Mutating an antibody Fv against Immunity protein 74

The starting design is an antibody Fv that sits across several strands and adjoining loops of Immunity protein 74, from Bacteroidota. All the structures and binding outcomes described here come from computational prediction, and none from measurement.

The target, possibly one domain of the full protein: MKVEYSILTPSTMKIIVDNKKEMYIQGEGTTEPKFYADIDSIKNWEPPYEQEPITENEKKEIISSIEKASKKGKIPIIFD

The starting design: VH: QITLKESGPTLVKPTQTLTLTCTFSGFSLSTPGIDASWIRQPPGKALEWLASITRLDNKFYNPSLKSRLTVTKDTSKNQVVLTMTNMDPVDTATYYCARIDYRGSYYWGQGTLVTVSS VL: DIQMTQSPSSLSTSVGDRVTITCRASQDFNGPVAWYQQKPGKAPKLLIYDNSKLQSGVASRFSGSGSGTDFTFTISSLQPEDVATYFCQQLSDFIPTFGQGTKLEIK

Predicted complex (target, then binder):
């Protein structure tokens, strides 16, 4: 599983899996700086993949990948 | 229908403090994933971002202007307020408020021209 | 802070022509670029978001592309109503910046 992300706004992050499936999740950017991503906003893929469920294993892998990658960047991502 | 309207003085004297209010209709400032922002445009010049405020009251300022800016919101009135101190003629511009949606897109108010002159 | 350098600063061309405008970021960033149209005395209007996605209600002749540091906005066939200033916008470290704009005119 290839996981990429980008912070779109101080309140929204985009996640891309396998260069194909996208989702927008909610969060809160701070002046520390950090982005606190809301785990409960990980719900549905954007069309055309909105009918595919996100499994608990996928969710955990996505979270782990992003938190790890963000430690190397300017803005650490912390899932709540 | 979501609308944004800027209000405040159109003429300010040098050294005075500018206070602008943005009133939102058709959605709540408590909406998740929605930020509010202030942007200005001097006549014939590029847009310049001033400040943003999130649903949870995190505030971000243009670093070159940070000491002069304060952004606040009043969720009960569905309003965002910008205060800019020590106005100077170079601050003459159209001031816009905008909302930023969950995709990172800006939706703008009509703007209000503020002239700074003796 | 990432700066966006937009080119050309002005462009005059004919109805039906293909128009290309570029924005170059001062360094790589991991965030979206948006493109706006602004007519005199009016607020900017969003055309393209997230590098390449067309805003609802916007004509399909408008498109965007790019990644890394180089971003391109295209009008496939210029129409008379497309006379305006166009600019890009990016977000980095929660701070948006705007390109200086391209003034588009018809010969």
């Amino acid at each position: 599983m290839k996981v990429e992300y980008s912070i779109l706004t101080p309140s929204t992050m985009k996640i891309i899996v396998d260069n194909k499936k996208e989702m927008y999740i909610q969060g809160e950017g701070t002046t520390e700086p950090k982005f606190y991503a809301d785990i409960d906003s990980i719900k549905n893929w954007e069309p055309p993949y909105e009918q595919e469920p996100i499994t608990e294993n996928e969710k955990k892998e996505i979270i782990s990948s992003i938190e790890k990658a963000s430690k190397k960047g300017k803005i650490p991502i912390i899932f709540d | 229908q979501i609308t944004l309207k800027e209000s405040g003085p159109t003429l300010v004297k040098p050294t005075q403090t500018l206070t602008l209010t943005c009133t939102f209709s058709g959605f709540s400032l408590s909406t998740p994933g929605i930020d509010a922002s202030w942007i200005r445009q001097p006549p014939g010049k590029a847009l310049e971002w001033l400040a943003s405020i999130t649903r949870l009251d995190n505030k971000f300022y243009n670093p070159s202007l940070k000491s002069r800016l304060t952004v606040t919101k009043d969720t009960s009135k569905n309003q965002v307020v910008l205060t800019m101190t020590n106005m100077d003629p170079v601050d003459t511009a159209t001031y816009y408020c905008a909302r930023i949606d969950y995709r990172g897109s800006y939706y703008w108010g009509q703007g209000t021209l503020v002239t700074v002159s003796s | 802070d990432i700066q966006m350098t937009q080119s050309p600063s002005s462009l005059s061309t004919s109805v039906g022509d293909r128009v290309t405008i570029t924005c170059r970021a001062s360094q790589d960033f991991n965030g979206p670029v948006a493109w706006y149209q602004q007519k005199p005395g009016k607020a900017p209007k969003l055309l393209i978001y997230d590098n390449s996605k067309l805003q609802s209600g916007v004509a399909s002749r408008f498109s965007g592309s790019g990644s890394g540091t180089d971003f391109t906005f295209t009008i496939s066939s210029l129409q008379p109503e497309d006379v305006a200033t166009y600019f890009c916008q990016q977000l980095s470290d929660f701070i948006p910046t705007f390109g200086q704009g391209t003034k588009l005119e018809i010969k």

Numbering runs sequentially along each chain. Antibody residues are marked heavy or light, and unmarked residues belong to the target.

Two phenylalanines, heavy F60 and light F94, meet the target around P10 and G29. Nearby, heavy D35 hydrogen-bonds to T9 and S11, while heavy T54 and heavy N58 both hydrogen-bond to E28. The third heavy loop lies against T9 and Y24. Light P32 rests on L8, and light D50 and light K53 form salt bridges with K14 and E22, respectively. Each mutant is built on and compared with the best design so far, which I call the reference.

(1) Heavy F60I + light F94P replaces both rings. The heavy one covers P10 and G29 through T31, and the light one touches I7, P10, G29, F35 and I75. The prediction places this mutant far below the reference. The isoleucine reaches only P10, and the proline only I7 and P10. Lost surface coverage probably outweighs a new salt bridge from heavy R103 to E46, though I cannot divide the cost between the mutations.

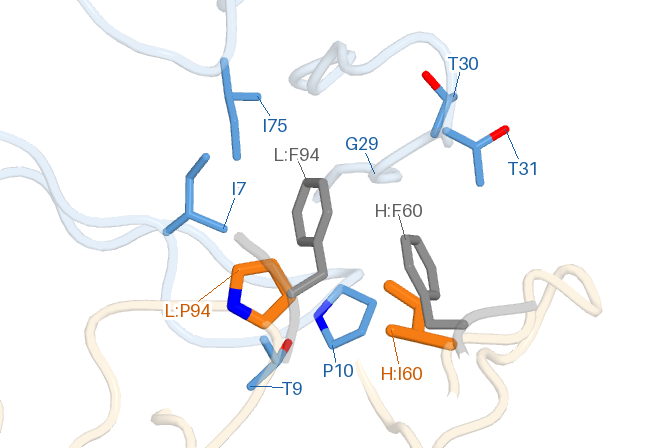
Heavy F60I + light F94P, with old side chains in gray, new ones in orange, and target I7, T9, P10, G29, T30, T31 and I75 in blue. Each close-up shows one of several predicted models, with close polar atoms joined by dashes; the text follows the consensus of the predictions, so the two can differ.

(2) Heavy D101T changes a residue of the third heavy loop that only grazes T9. In a word, the predicted effect is neutral. The threonine just brushes T12, and heavy R103 again pairs with E46. Neither side chain seems close enough to the target to matter much.

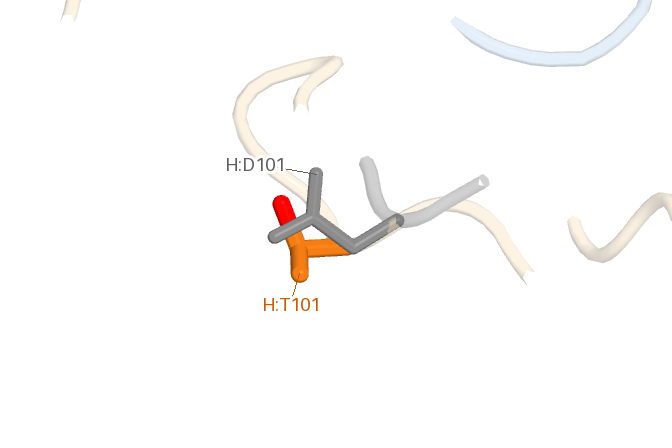
Heavy D101T, with no target residue near enough to draw.

(3) Heavy D57E + light K53R alters the second loop of each chain, where the aspartate has no lasting target contact and the lysine pairs with E22. For this mutant, the modeled interface binds about as before. The glutamate stays out of contact and the arginine keeps the salt bridge, so preserving the charge appears sufficient.

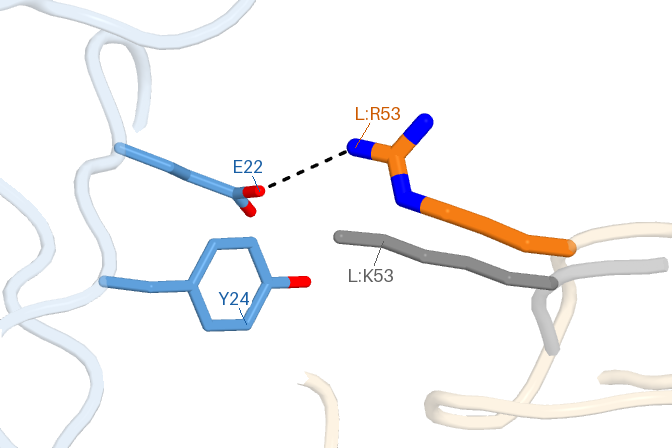
Light K53R beside target E22 and Y24.

(4) Heavy L56K puts a positive charge in the second heavy loop, where leucine leans against E28. It has essentially no effect on predicted binding. The lysine also lies against E28 but forms no salt bridge, a reminder that neighboring opposite charges need not pair.

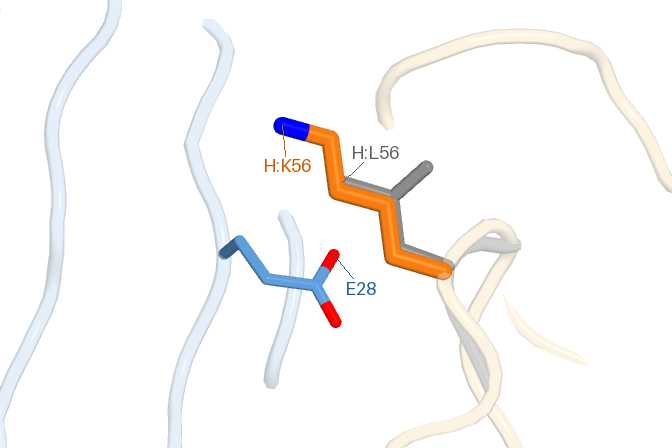
Heavy L56K beside target E28.

(5) Heavy L56V + light D50E shortens that same leucine and lengthens the aspartate that pairs with K14 close to the like-charged E22. As modeled, the pair appears to leave binding unaffected. The valine still touches E28, while the glutamate keeps K14, avoids E22 and hydrogen-bonds to Y24. However, heavy D35 loses its bond to the S11 backbone and heavy N58 comes off T30, so gains and losses may cancel.

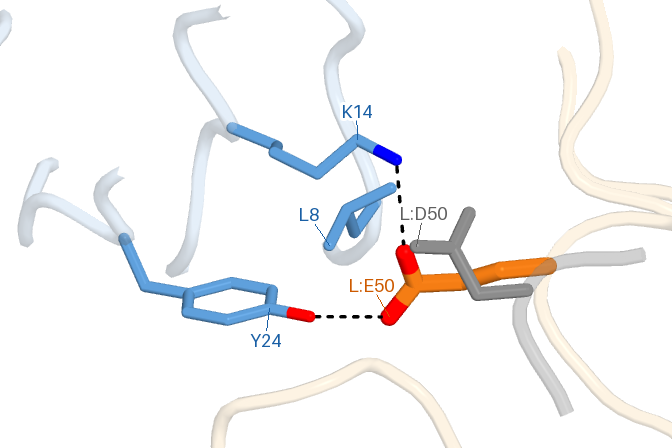
Light D50E with target L8, K14 and Y24.

(6) Heavy N58D + heavy F60Y changes two residues of the second heavy loop. The asparagine hydrogen-bonds to E28 and touches T30, and the ring covers P10 and G29 through T31. The calculation ranks this mutant below the reference. The tyrosine retains P10 and T31 and bonds to the backbone of G29 and T30, but the aspartate loses the bond to E28 and sets a negative charge beside it. I suspect repulsion, although neither mutation is isolated here.

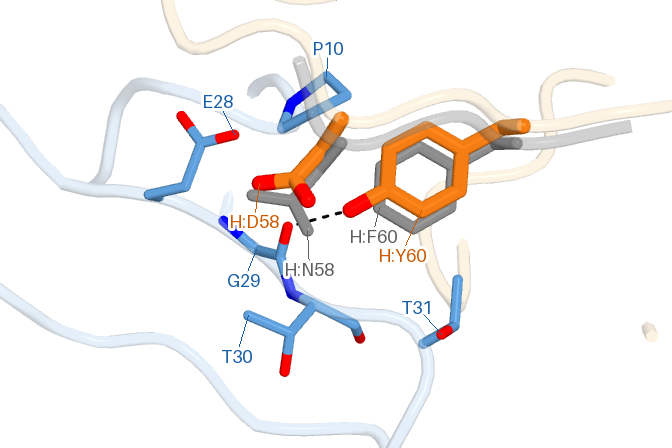
Heavy N58D + heavy F60Y with target P10, E28, G29, T30 and T31.

(7) Light F94Y adds a hydroxyl to the ring in the third light loop that sits among I7, P10, G29, F35 and I75. My one-word summary of the prediction is neutral. The tyrosine keeps all those neighbors, adds T9 and hydrogen-bonds to the K34 backbone. The ring presumably does the work, and the new bond may only repay the cost of taking the hydroxyl out of water.

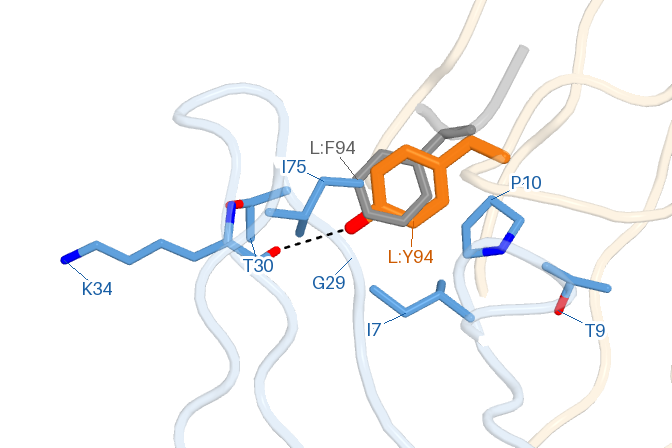
Light F94Y among target I7, T9, P10, G29, T30, K34 and I75.

(8) Heavy N58Q lengthens the amide that bonds to E28 and touches T30. The resulting interface is expected to bind much like the reference. The glutamine lies against both residues without the hydrogen bond. That bond therefore looks dispensable, so its loss alone is unlikely to explain mutant 6.

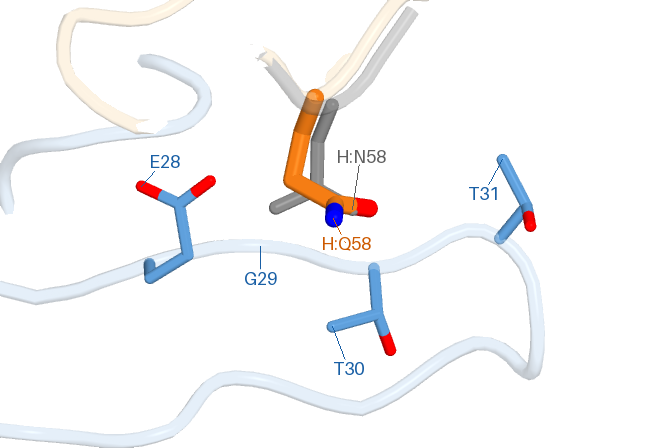
Heavy N58Q with target E28, G29, T30 and T31.

(9) Heavy A36G + light P96T changes the first heavy and third light loops, at positions with no persistent target contact. The pair improves predicted binding and becomes the reference. Neither new residue engages the target, so direct contacts do not explain the gain. Both mutations allow more backbone freedom, which might help neighbors such as heavy D35 and light F94 settle, but I cannot credit either alone.

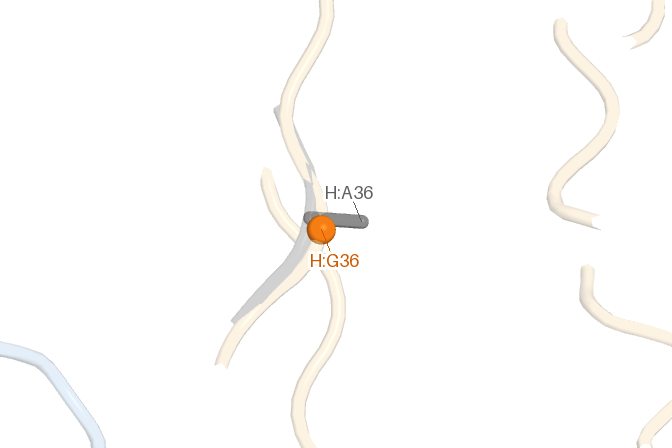
Heavy A36G, with no target residue close enough to show.

(10) Heavy Y102I + light F94H replaces an aromatic residue in the third loop of each chain. In the new reference, the tyrosine lies against Y24 and the phenylalanine against P10, G29, F35 and I75. In the model, this combination appears to impair binding. The isoleucine keeps Y24, adds Q26 and bonds through its backbone to T12. The histidine holds only P10 and I75, and light D93 loses a salt bridge to K74. The smaller, more polar ring is my likelier suspect, though both mutations could contribute.

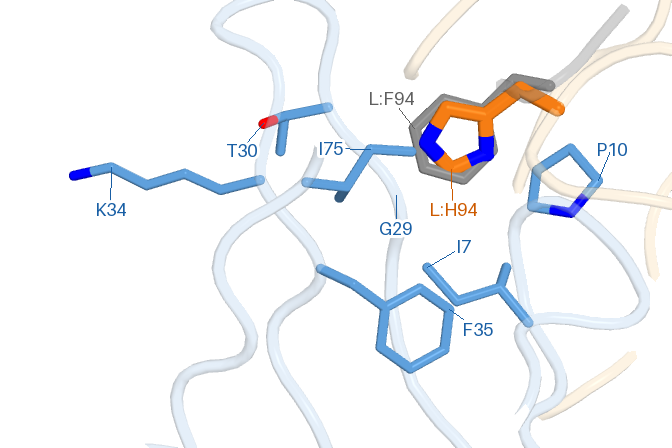
Light F94H among target I7, P10, G29, T30, K34, F35 and I75.

(11) Heavy S30T adds a methyl group to a serine in the first heavy loop that stays clear of the target. The prediction puts it level with the reference. The threonine finds no stable partner either, which is probably why little changes.

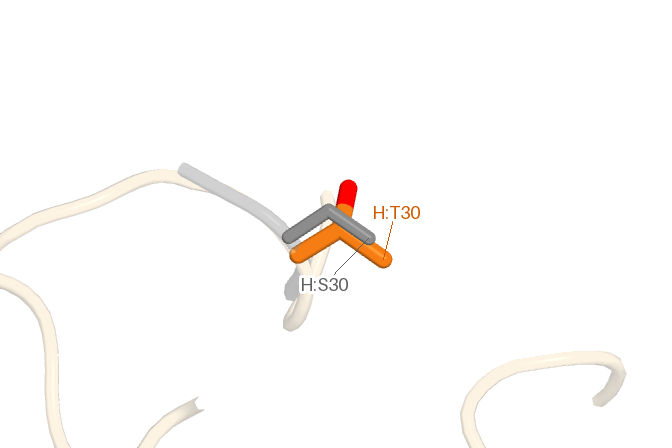
Heavy S30T, with no target residue within drawing range.

(12) Heavy D35F + heavy N58Q replaces the aspartate that touches P10 and bonds to S11, along with the asparagine that now bonds to E28 and the G29 backbone. In a word, the computed result is worse. The phenylalanine lies against T9, P10 and S11 without hydrogen bonds, while the glutamine touches E28 and T30 and bonds to the T31 backbone. Heavy T54 also leaves P10, and light D93 leaves I75. Since heavy N58Q alone is neutral on the earlier reference, the likelier cause is a bulky ring at a polar site.

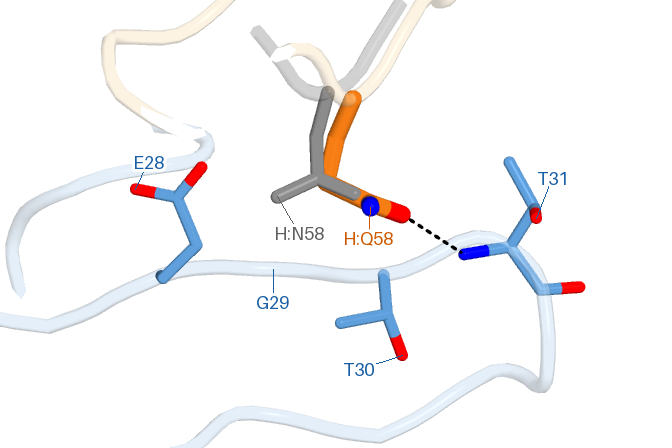
Heavy N58Q beside target E28, G29, T30 and T31.

(13) Heavy F60L puts an aliphatic side chain in place of the ring covering P10 and G29 through T31. This mutant's interface is predicted to bind worse. Like the earlier isoleucine, leucine reaches only P10. Heavy N58 also loses its hold on G29 and T30, although the backbone of heavy G33 gains a bond to Q26. Hydrophobicity alone seems insufficient, and this stretch probably needs the reach and flat face of a ring.

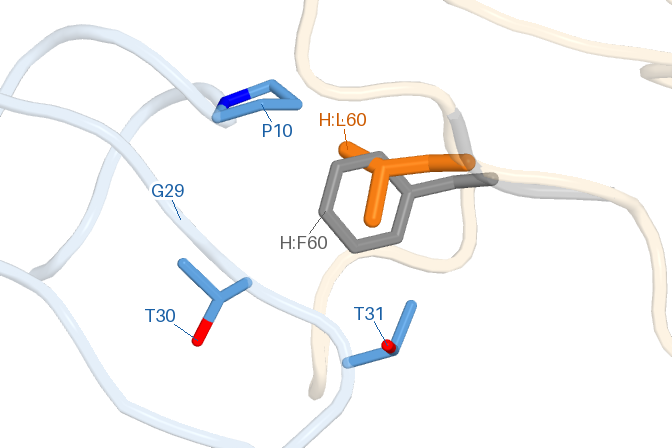
Heavy F60L with target P10, G29, T30 and T31.

(14) Light P32A replaces the proline in the first light loop that rests on L8. It greatly improves predicted binding and is carried into the reference. The alanine hardly reaches L8, but light N30 now hydrogen-bonds to S6, and light D93 makes a backbone-to-backbone bond with I7. Light L91 eases off T9, and heavy D35 loses its bond to the S11 backbone. My reading is that removing the rigid proline lets the light loops line up along this target strand, more than repaying those losses.

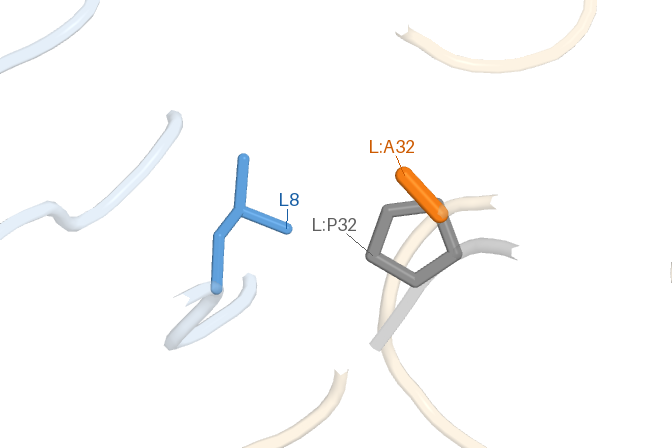
Light P32A beside target L8.

(15) Heavy I34E + light L91H changes two marginal contacts in the first heavy and third light loops: the isoleucine brushes S11, and the leucine skims L8 and T9. Modeled together, they appear to leave binding unchanged. The glutamate remains marginal, while the histidine meets L8 and bonds to its backbone. Heavy G33 gains a backbone bond to T12, but light F94 loses F35, so this may be an even trade.

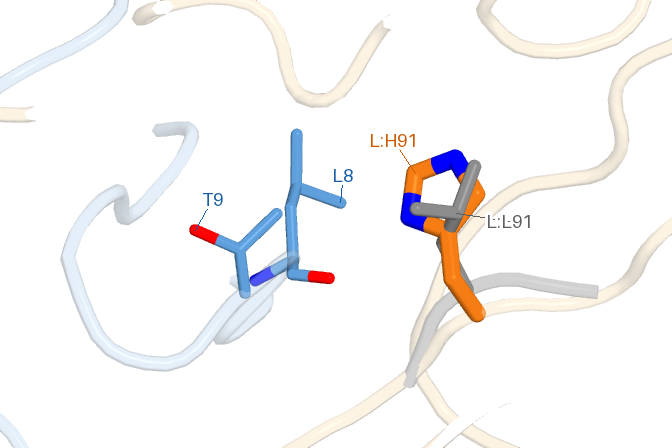
Light L91H with target L8 and T9.

(16) Heavy S105V changes a serine in the third heavy loop that has no sustained contact with the target. The calculation places it above the reference, and it is kept. The valine does not engage the target either. Elsewhere, the backbone of heavy I34 bonds to S11, heavy Y102 exchanges its backbone bond to T12 for close packing, and heavy R103 leaves Y24. A branched side chain may reshape the loop, but the contacts give no clear explanation.

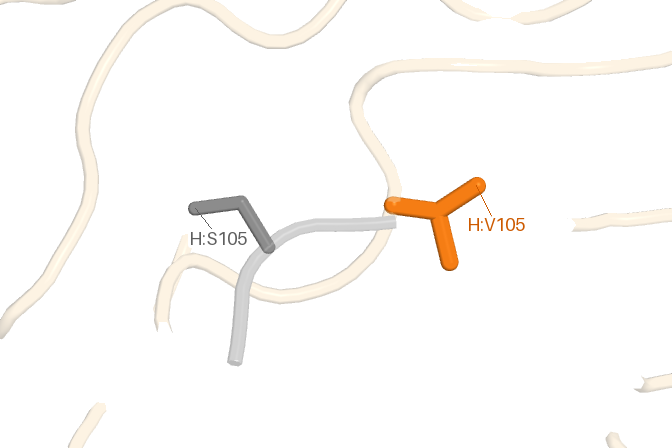
Heavy S105V, with the old binder laid onto the new pose and no target residue near enough to draw.

The best design overall is mutant 16, which carries heavy A36G + heavy S105V + light P32A + light P96T. It is predicted to bind far better than the start, and its interface is modeled with confidence.

The final design: VH: QITLKESGPTLVKPTQTLTLTCTFSGFSLSTPGIDGSWIRQPPGKALEWLASITRLDNKFYNPSLKSRLTVTKDTSKNQVVLTMTNMDPVDTATYYCARIDYRGVYYWGQGTLVTVSS VL: DIQMTQSPSSLSTSVGDRVTITCRASQDFNGAVAWYQQKPGKAPKLLIYDNSKLQSGVASRFSGSGSGTDFTFTISSLQPEDVATYFCQQLSDFITTFGQGTKLEIK

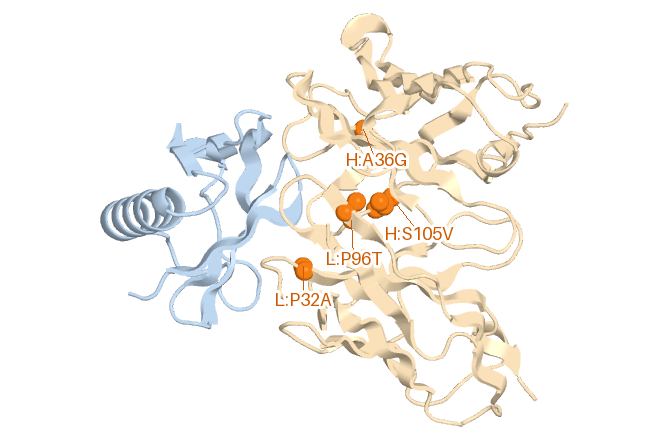
The whole final complex, with the target in pale blue, the binder in pale orange and side chains that differ from the start as orange spheres.

Against this target, the predictions favor two aromatic rings around P10 and G29: phenylalanine at heavy 60, and phenylalanine or tyrosine at light 94. Around them, they favor keeping a small hydrogen-bonding residue such as aspartate at heavy 35 facing S11, and a neutral amide at heavy 58 beside E28. An acid at light 50 and a base at light 53 complement K14 and E22, with some latitude in length. Heavy 56 and heavy 101 tolerate the substitutions tried.

The predicted gains come from positions beside the main contacts. The clearest is alanine at light 32, which accompanies new hydrogen bonds to S6 and I7. Valine at heavy 105 also helps, as does glycine at heavy 36 together with threonine at light 96, all without steady contact of their own. The predictions argue against aliphatic replacements for the ring at heavy 60. Less directly, since the evidence comes from paired mutations, they also disfavor proline or histidine at light 94, a bulky ring at heavy 35 and a negative charge at heavy 58.